# Shaping a minibinder against a Cap12/Pycsar TIR domain

The target is a CD-NTase-associated protein 12/Pycsar effector TIR domain-containing protein from Bacteroidota, possibly just one domain of it: MHTLLLYIQVRKSPMEVRYQNPLHQIIHQEGWSANFVTYDIDNYSESLILNQLKVAISNATEIFVLIDAEPAPNLGGVGNIVSILADKSSKVRIRLEGGHTILEKYMSVFSYQKSVVNTHEMQKIETILDKIYPK

Our starting binder has 67 residues: MSEAVRSLVDRAVALARDPEVLEDIAGEGSLDLPGEEAGGWVVRIHVRKLPDGRFEVALEVFQRPRR

Backbone model:
Amino acid sequence: MHTLLLYIQVRKSPMEVRYQNPLHQIIHQEGWSANFVTYDIDNYSESLILNQLKVAISNATEIFVLIDAEPAPNLGGVGNIVSILADKSSKVRIRLEGGHTILEKYMSVFSYQKSVVNTHEMQKIETILDKIYPK
Amino acid sequence: MSEAVRSLVDRAVALARDPEVLEDIAGEGSLDLPGEEAGGWVVRIHVRKLPDGRFEVALEVFQRPRR
């Protein structure tokens, strides 16, 4: 059973893309029973990376997505990735931090159930992220 | 199946009514709304920004091969 942990950044410029992946840091903590695969992309990621990600999305049995978004001039390839994720909503859990008007419009139009995947490990990830991204 | 395709097209039309969405799609050239739960149907929105600032929009409807 492979769980994909996907970190997506939407930033104003490539210079503002962060090195650290919060999901990567979480999985280095103990107590996980699932095998994790991690990917990160941003709105400046090139097609080679995005195509590799599409394969990983297809192969994953469950997917946790953290989107960390701020206003930006465009979404690059992120819009198409979110569309693919919405199409596979039965195995996808998405957490959106921050905001981006166009991204929110895409998500509102996609027929996508709010996270039906609710394993103990998904809840644990959410709890840790609540400390990183306080209300 | 016909209902699922109509729903997918309706969503594509809703996106295509928003100029800010069209501007974003034009940056990549197209956006897919894949309907894997709709029998593999896809609506592809093609967008090109014209020199006068208007948008050229086309919807392509196709079905991915079943495997």

The target site runs from Asn74 to Ser89 and from Ile102 to Ser111, and is mostly helical. The binder meets it with two helices, a strand and nearby loops. Below, residues numbered up to 67 are the binder's, and higher numbers are the target's. Nothing here is measured: structures and binding effects alike are computed predictions. Each step mutates the current lead and is compared with it.

## The strand and its loop

Leucine 31 to threonine: good idea or bad idea for binding? Bad idea; predicted binding drops sharply. In the strand, Leu31 rests against the target's Gly79, Asn80 and Tyr106, whereas the mutant finds no reliable pose. Glycine leaves room for a hydrophobic neighbor, and short, polar threonine probably cannot fill it.

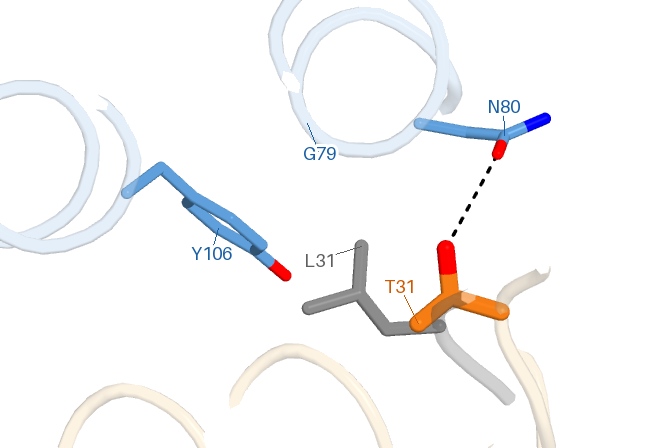
Leucine 31 to threonine beside Gly79, Asn80 and Tyr106, with the old side chain gray, the new one orange and target residues blue. Dashes in these pictures mark polar contacts in a single prediction; the description keeps to bonds found in a majority of the models.

Is there any benefit from glutamate 36 to proline? Yes, a predicted one, and this becomes the current lead. In the loop, Glu36 has a salt bridge to Lys88 and a backbone hydrogen bond to Asp87, but its charge sits near that same aspartate. Pro36 only grazes Ala86 and Phe110. Elsewhere, Val21 gains Ile102 and Leu33 gains Val109, while Glu20 loses its salt bridge to Lys105. Less repulsion and a stiffer loop may both help.

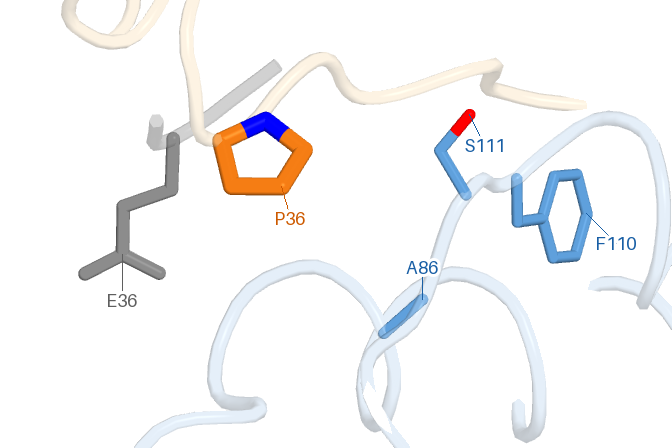
Glutamate 36 to proline near Ala86, Phe110 and Ser111, with the old binder laid onto the new pose.

What does valine 21 to alanine, with aspartate 32 to glutamate, do to affinity? It lowers predicted affinity greatly. Val21, in the second helix, lies against Ile102 and Tyr106, and the backbone of Asp32 hydrogen-bonds to Ser83. No dependable complex emerges. Alanine offers less hydrophobic surface, but we cannot separate the two mutations.

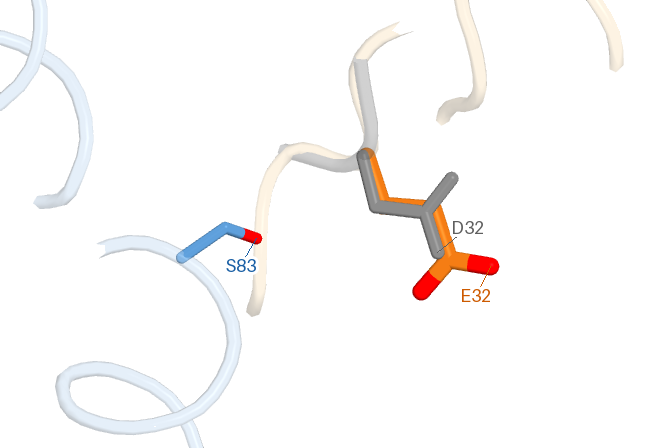
Aspartate 32 to glutamate near Ser83, with the variant laid onto the earlier pose.

Forgive a basic question, but what happens with arginine 11 to lysine, aspartate 18 to glutamate, leucine 31 to valine and proline 34 to threonine? Modelled binding falls steeply. In the lead, the first helix's Arg11 hydrogen-bonds to Ser111 and the Val109 backbone, Asp18 pairs with Lys105, Leu31 also reaches Phe110, and Pro34 touches Ser83 and Asp87. The variant cannot be placed with confidence. Shortening Leu31 is one suspect.

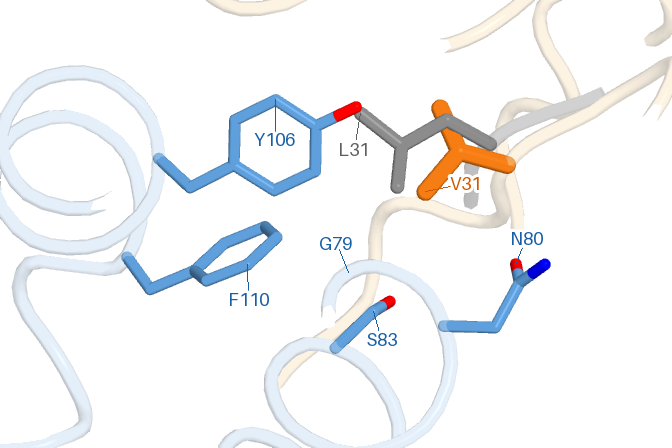
Leucine 31 to valine among Gly79, Asn80, Ser83, Tyr106 and Phe110.

If you tried alanine 14 to glutamate, proline 34 to leucine, glycine 35 to serine and arginine 67 to glutamine, what would you anticipate? The prediction is an improvement, so all four carry forward. Leu34 lies against Ile84 and Asp87, trading Ser83 for a hydrophobic partner. Ser35 brushes Asp87, and Pro36 now leans on it. Gln67 removes a positive charge near Lys88, while position 14 still has no steady contact. Some contacts with Val109 and Phe110 are lost. Better packing and less repulsion are plausible reasons, though no mutation is isolated.

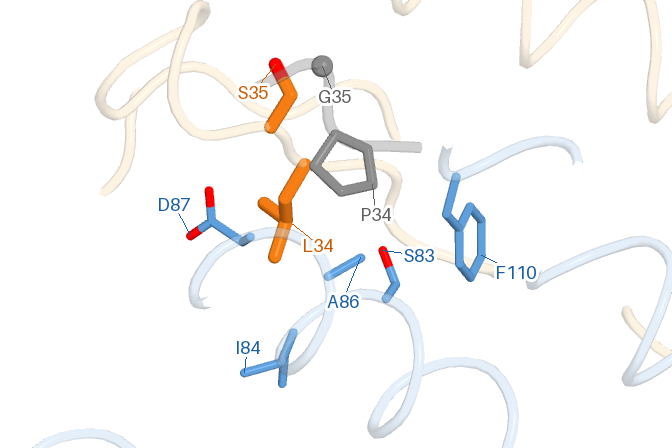
Proline 34 to leucine and glycine 35 to serine near Ile84, Asp87 and neighboring target residues.

## The second helix and the loops

Arginine 11 to valine with aspartate 24 to tyrosine: good idea or bad? Bad; computed binding is far weaker. Arg11 rests on Val109. Asp24, in the second helix, fits against Leu75 and Ile102, hydrogen-bonding to the Leu75 backbone and to Tyr106. The variant has no trustworthy pose, perhaps because a large ring cannot reproduce that compact polar fit.

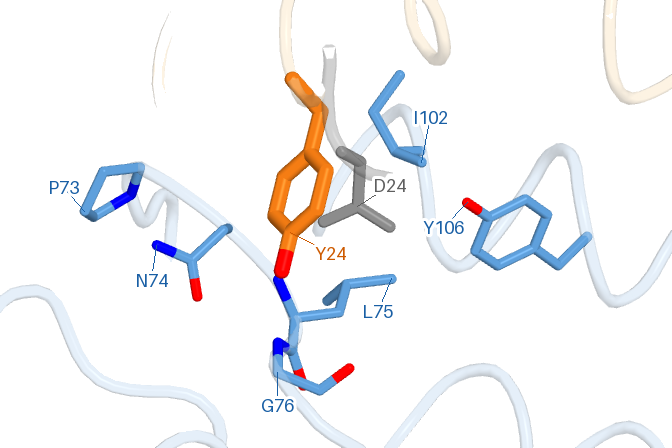
Aspartate 24 to tyrosine near Leu75, Ile102 and Tyr106, with the variant laid onto the earlier pose.

Does binding gain from aspartate 24 to tryptophan plus aspartate 32 to asparagine? No, the pair is a major predicted liability. Neither Asp24's hydrogen bonds nor Asp32's backbone bonds to Asn80 and Ser83 can be traced, since the pose is uncertain. Asparagine could in principle keep backbone bonds, so suspicion falls more on the bulky tryptophan.

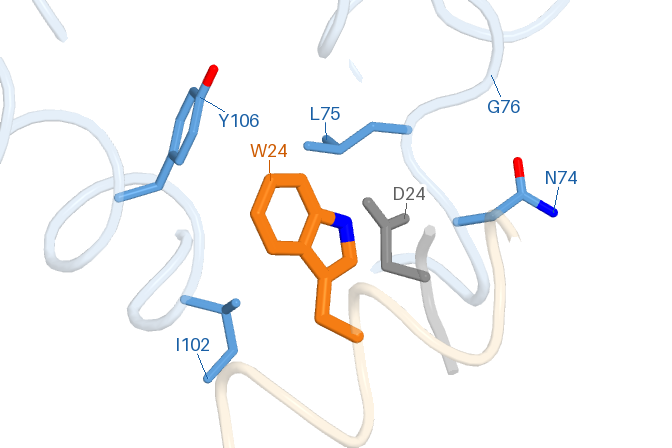
Aspartate 24 to tryptophan near Leu75, Ile102 and Tyr106.

What do leucine 31 to serine, leucine 34 to threonine, serine 35 to tyrosine and arginine 64 to histidine do to affinity? They lower it dramatically in the prediction, leaving no convincing pose. Both leucines give up hydrophobic bulk, a ring replaces the serine beside Asp87, and Arg64, whose salt bridge is also to Asp87, becomes mostly uncharged. Any of these could contribute.

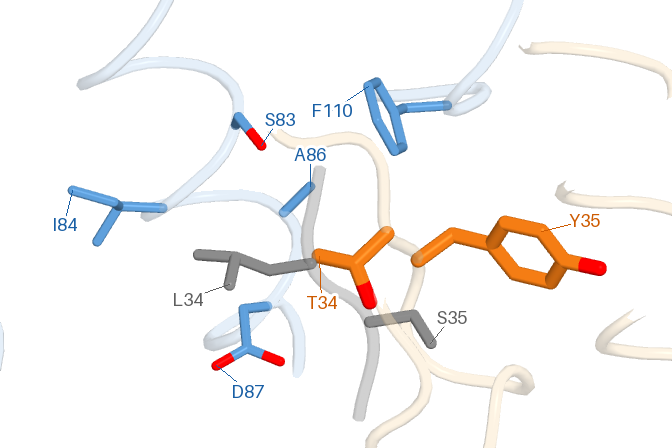
Leucine 34 to threonine and serine 35 to tyrosine near Ser83, Ile84 and Asp87.

A simple question: how does affinity respond to arginine 11 to histidine, aspartate 24 to alanine, leucine 34 to isoleucine and serine 35 to alanine? Expected affinity is much reduced, and the placement is unreliable. The mutations alter contacts with Val109, Ile84 and Asp87, and alanine cannot make Asp24's side-chain hydrogen bonds. Bulk, then, may not be the only hazard at 24.

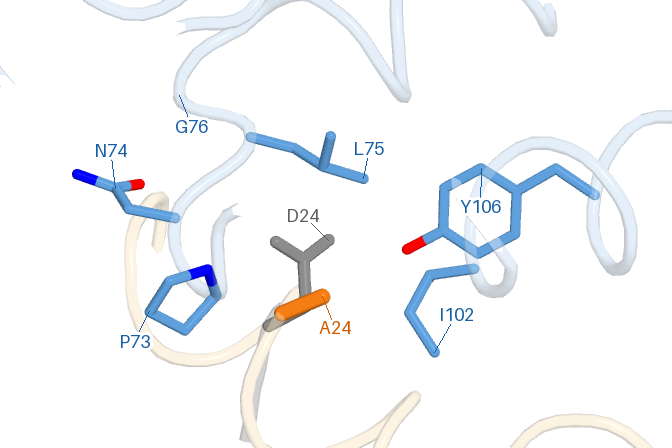
Aspartate 24 to alanine near Leu75, Ile102 and Tyr106.

What would you expect from valine 21 to phenylalanine? A large predicted decline. Val21 touches Ile102 and Tyr106; Phe21 touches Lys105 and Tyr106. Leu15 loses Tyr106, although Glu20 gains Ile102 and a salt bridge to Lys105, and Leu31 regains Phe110. The ring probably disturbs a snug fit around Tyr106, and the added contacts do not compensate.

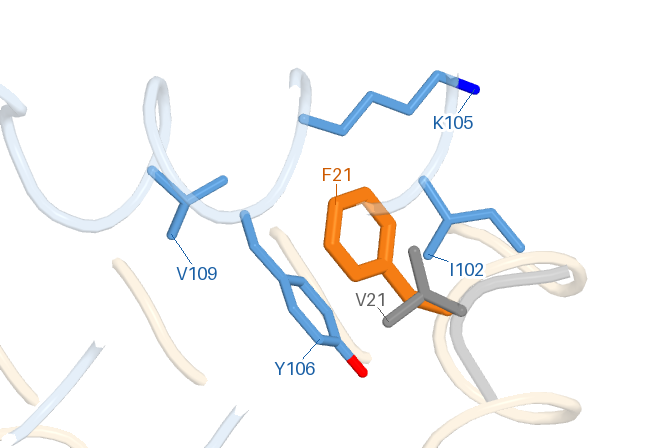
Valine 21 to phenylalanine among Ile102, Lys105, Tyr106 and Val109.

## Across the strand, loop and helices

Is serine 30 to tyrosine with leucine 31 to threonine a good idea? No; modelled binding drops heavily. Ser30's backbone bonds to Asn80, next to the surface Leu31 covers, and the variant has no credible pose. Thr31 alone does similar damage, so we learn little about tyrosine.

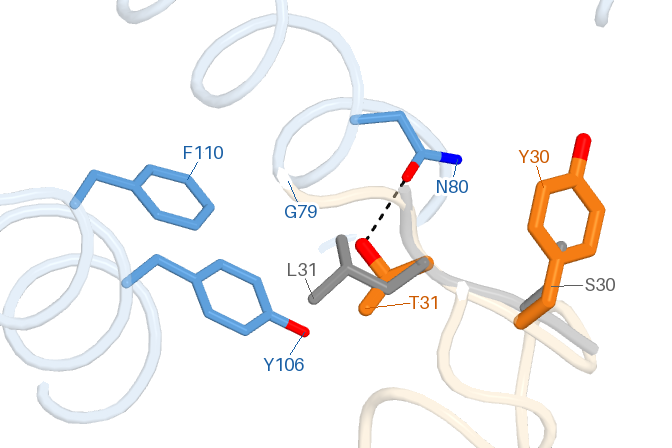
Serine 30 to tyrosine and leucine 31 to threonine near Gly79, Asn80, Tyr106 and Phe110.

Any benefit from proline 36 to glycine? None; it is a predicted liability. Pro36's packing against Asp87 gives way to a backbone hydrogen bond. Glycine is uncharged too, so proline seems to offer more than relief from repulsion, perhaps rigidity or its ring's surface.

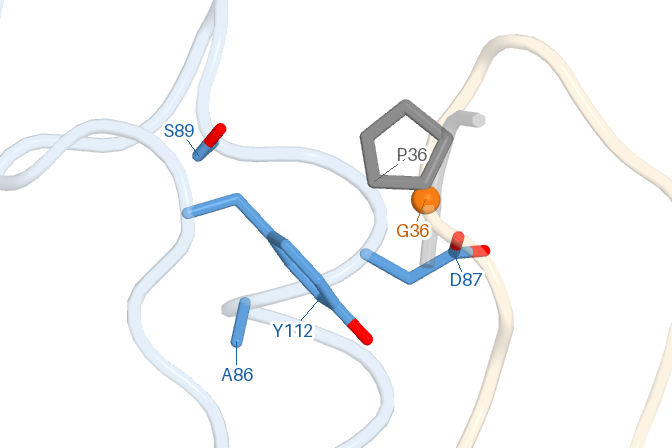
Proline 36 to glycine near Ala86, Asp87, Ser89 and Tyr112.

What do arginine 11 to lysine, leucine 15 to alanine, isoleucine 25 to leucine and arginine 64 to threonine do to affinity? They cut predicted affinity severely, with no secure pose. In the first helix, Arg11 touches Val109 and Leu15 spans Lys105, Tyr106 and Val109; Ile25 merely skims Tyr106. Losing Leu15's bulk or Arg64's pairing with Asp87 could explain it.

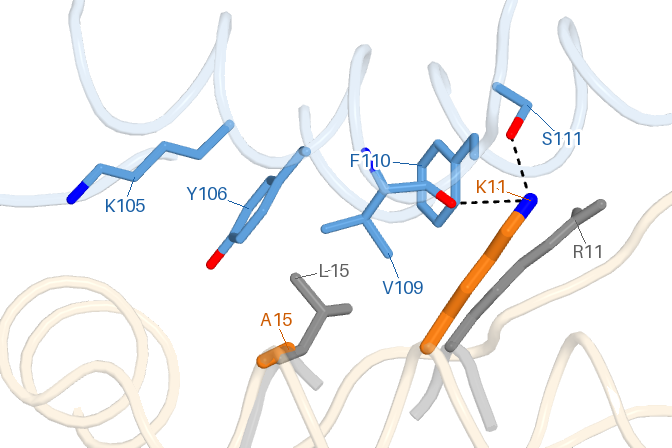
Arginine 11 to lysine and leucine 15 to alanine near Lys105, Tyr106 and Val109.

Pardon the elementary question, but what does aspartate 24 to asparagine do? It greatly reduces computed affinity. Asn24 keeps the Leu75 backbone bond and the Ile102 contact, and touches Asn74, but loses the Tyr106 bond and the packing against Leu75. Val21 also loses Tyr106, and Glu28 loses Gly77. Since the size hardly changes, the carboxylate itself appears to matter.

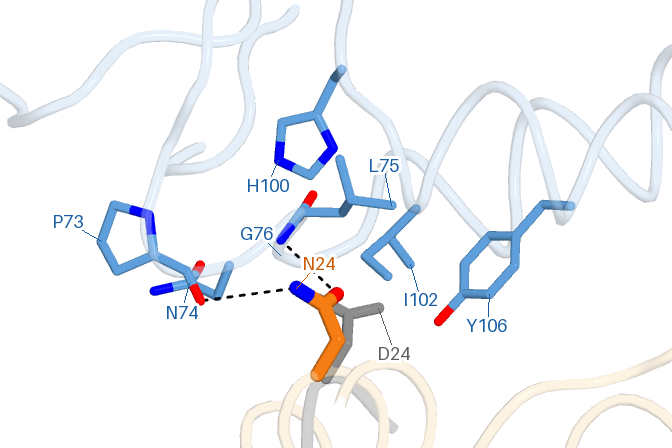
Aspartate 24 to asparagine near Asn74, Leu75, Ile102 and Tyr106.

If you tried leucine 33 to phenylalanine, what would you anticipate? Essentially no predicted change, so the current lead stays. Leu33, in the strand, only grazes Ser83 and Phe110. Phe33 settles against Phe110, as does Leu31, yet the contacts do not explain why this brings no gain.

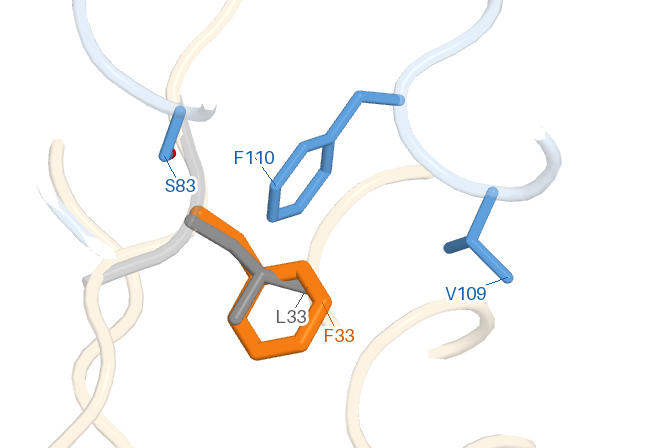
Leucine 33 to phenylalanine near Ser83, Val109 and Phe110.

Glycine 27 to histidine with leucine 33 to valine: good idea or bad? Good idea; predicted affinity rises, and both are kept. Gly27, in the second helix, has no steady contact, whereas His27 lies against Asn74 and hydrogen-bonds to it. Val33 meets Phe110, and Glu14 now reaches Val109. Histidine's new polar contact is an appealing explanation, but valine also suits strands, and neither is tested alone.

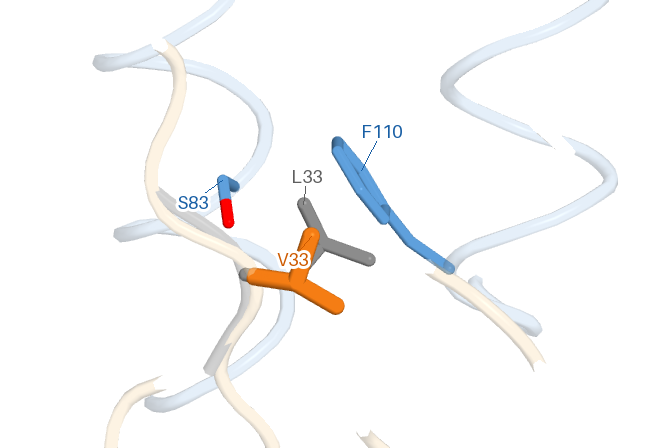
Leucine 33 to valine near Ser83 and Phe110.

## The whole interface

This is the best design overall, with a confidently modelled interface and far better predicted binding than the start. It carries the mutations to Glu14, His27, Val33, Leu34, Ser35, Pro36 and Gln67: MSEAVRSLVDRAVELARDPEVLEDIAHEGSLDVLSPEAGGWVVRIHVRKLPDGRFEVALEVFQRPRQ

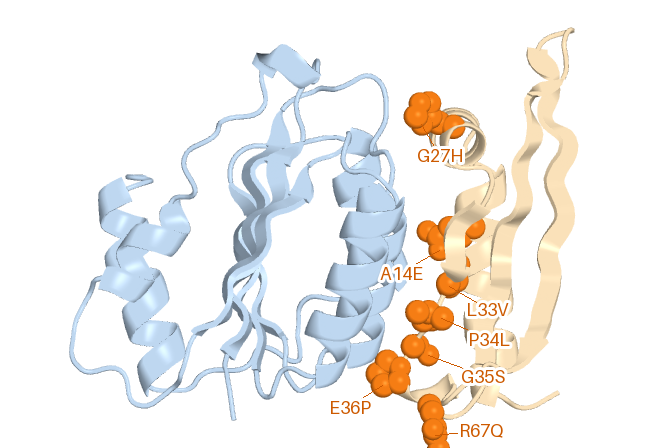
The final complex, with the target pale blue, the binder pale orange and side chains that differ from the start as orange spheres.

So what does this target want? The predictions favor aliphatic side chains around its Tyr106: leucine at 31, valine at 21 and, on less direct evidence, leucine at 15. They favor aspartate at 24, bonded to Tyr106 and the Leu75 backbone, and proline at 36. The backbone of 30 and 32 holds Asn80 and Ser83, while Asp18 and Arg64 complement Lys105 and Asp87. Histidine at 27, valine at 33 and leucine at 34 are supported only in combination, and 33 tolerates varied hydrophobic side chains.

The predictions argue against shorter side chains at 31, a large ring at 21, replacing Asp24 even with asparagine, and glycine or glutamate at 36. Every variant replacing Arg11 is also predicted to bind far worse, though always with other mutations, so keeping it against Val109 is the cautious choice.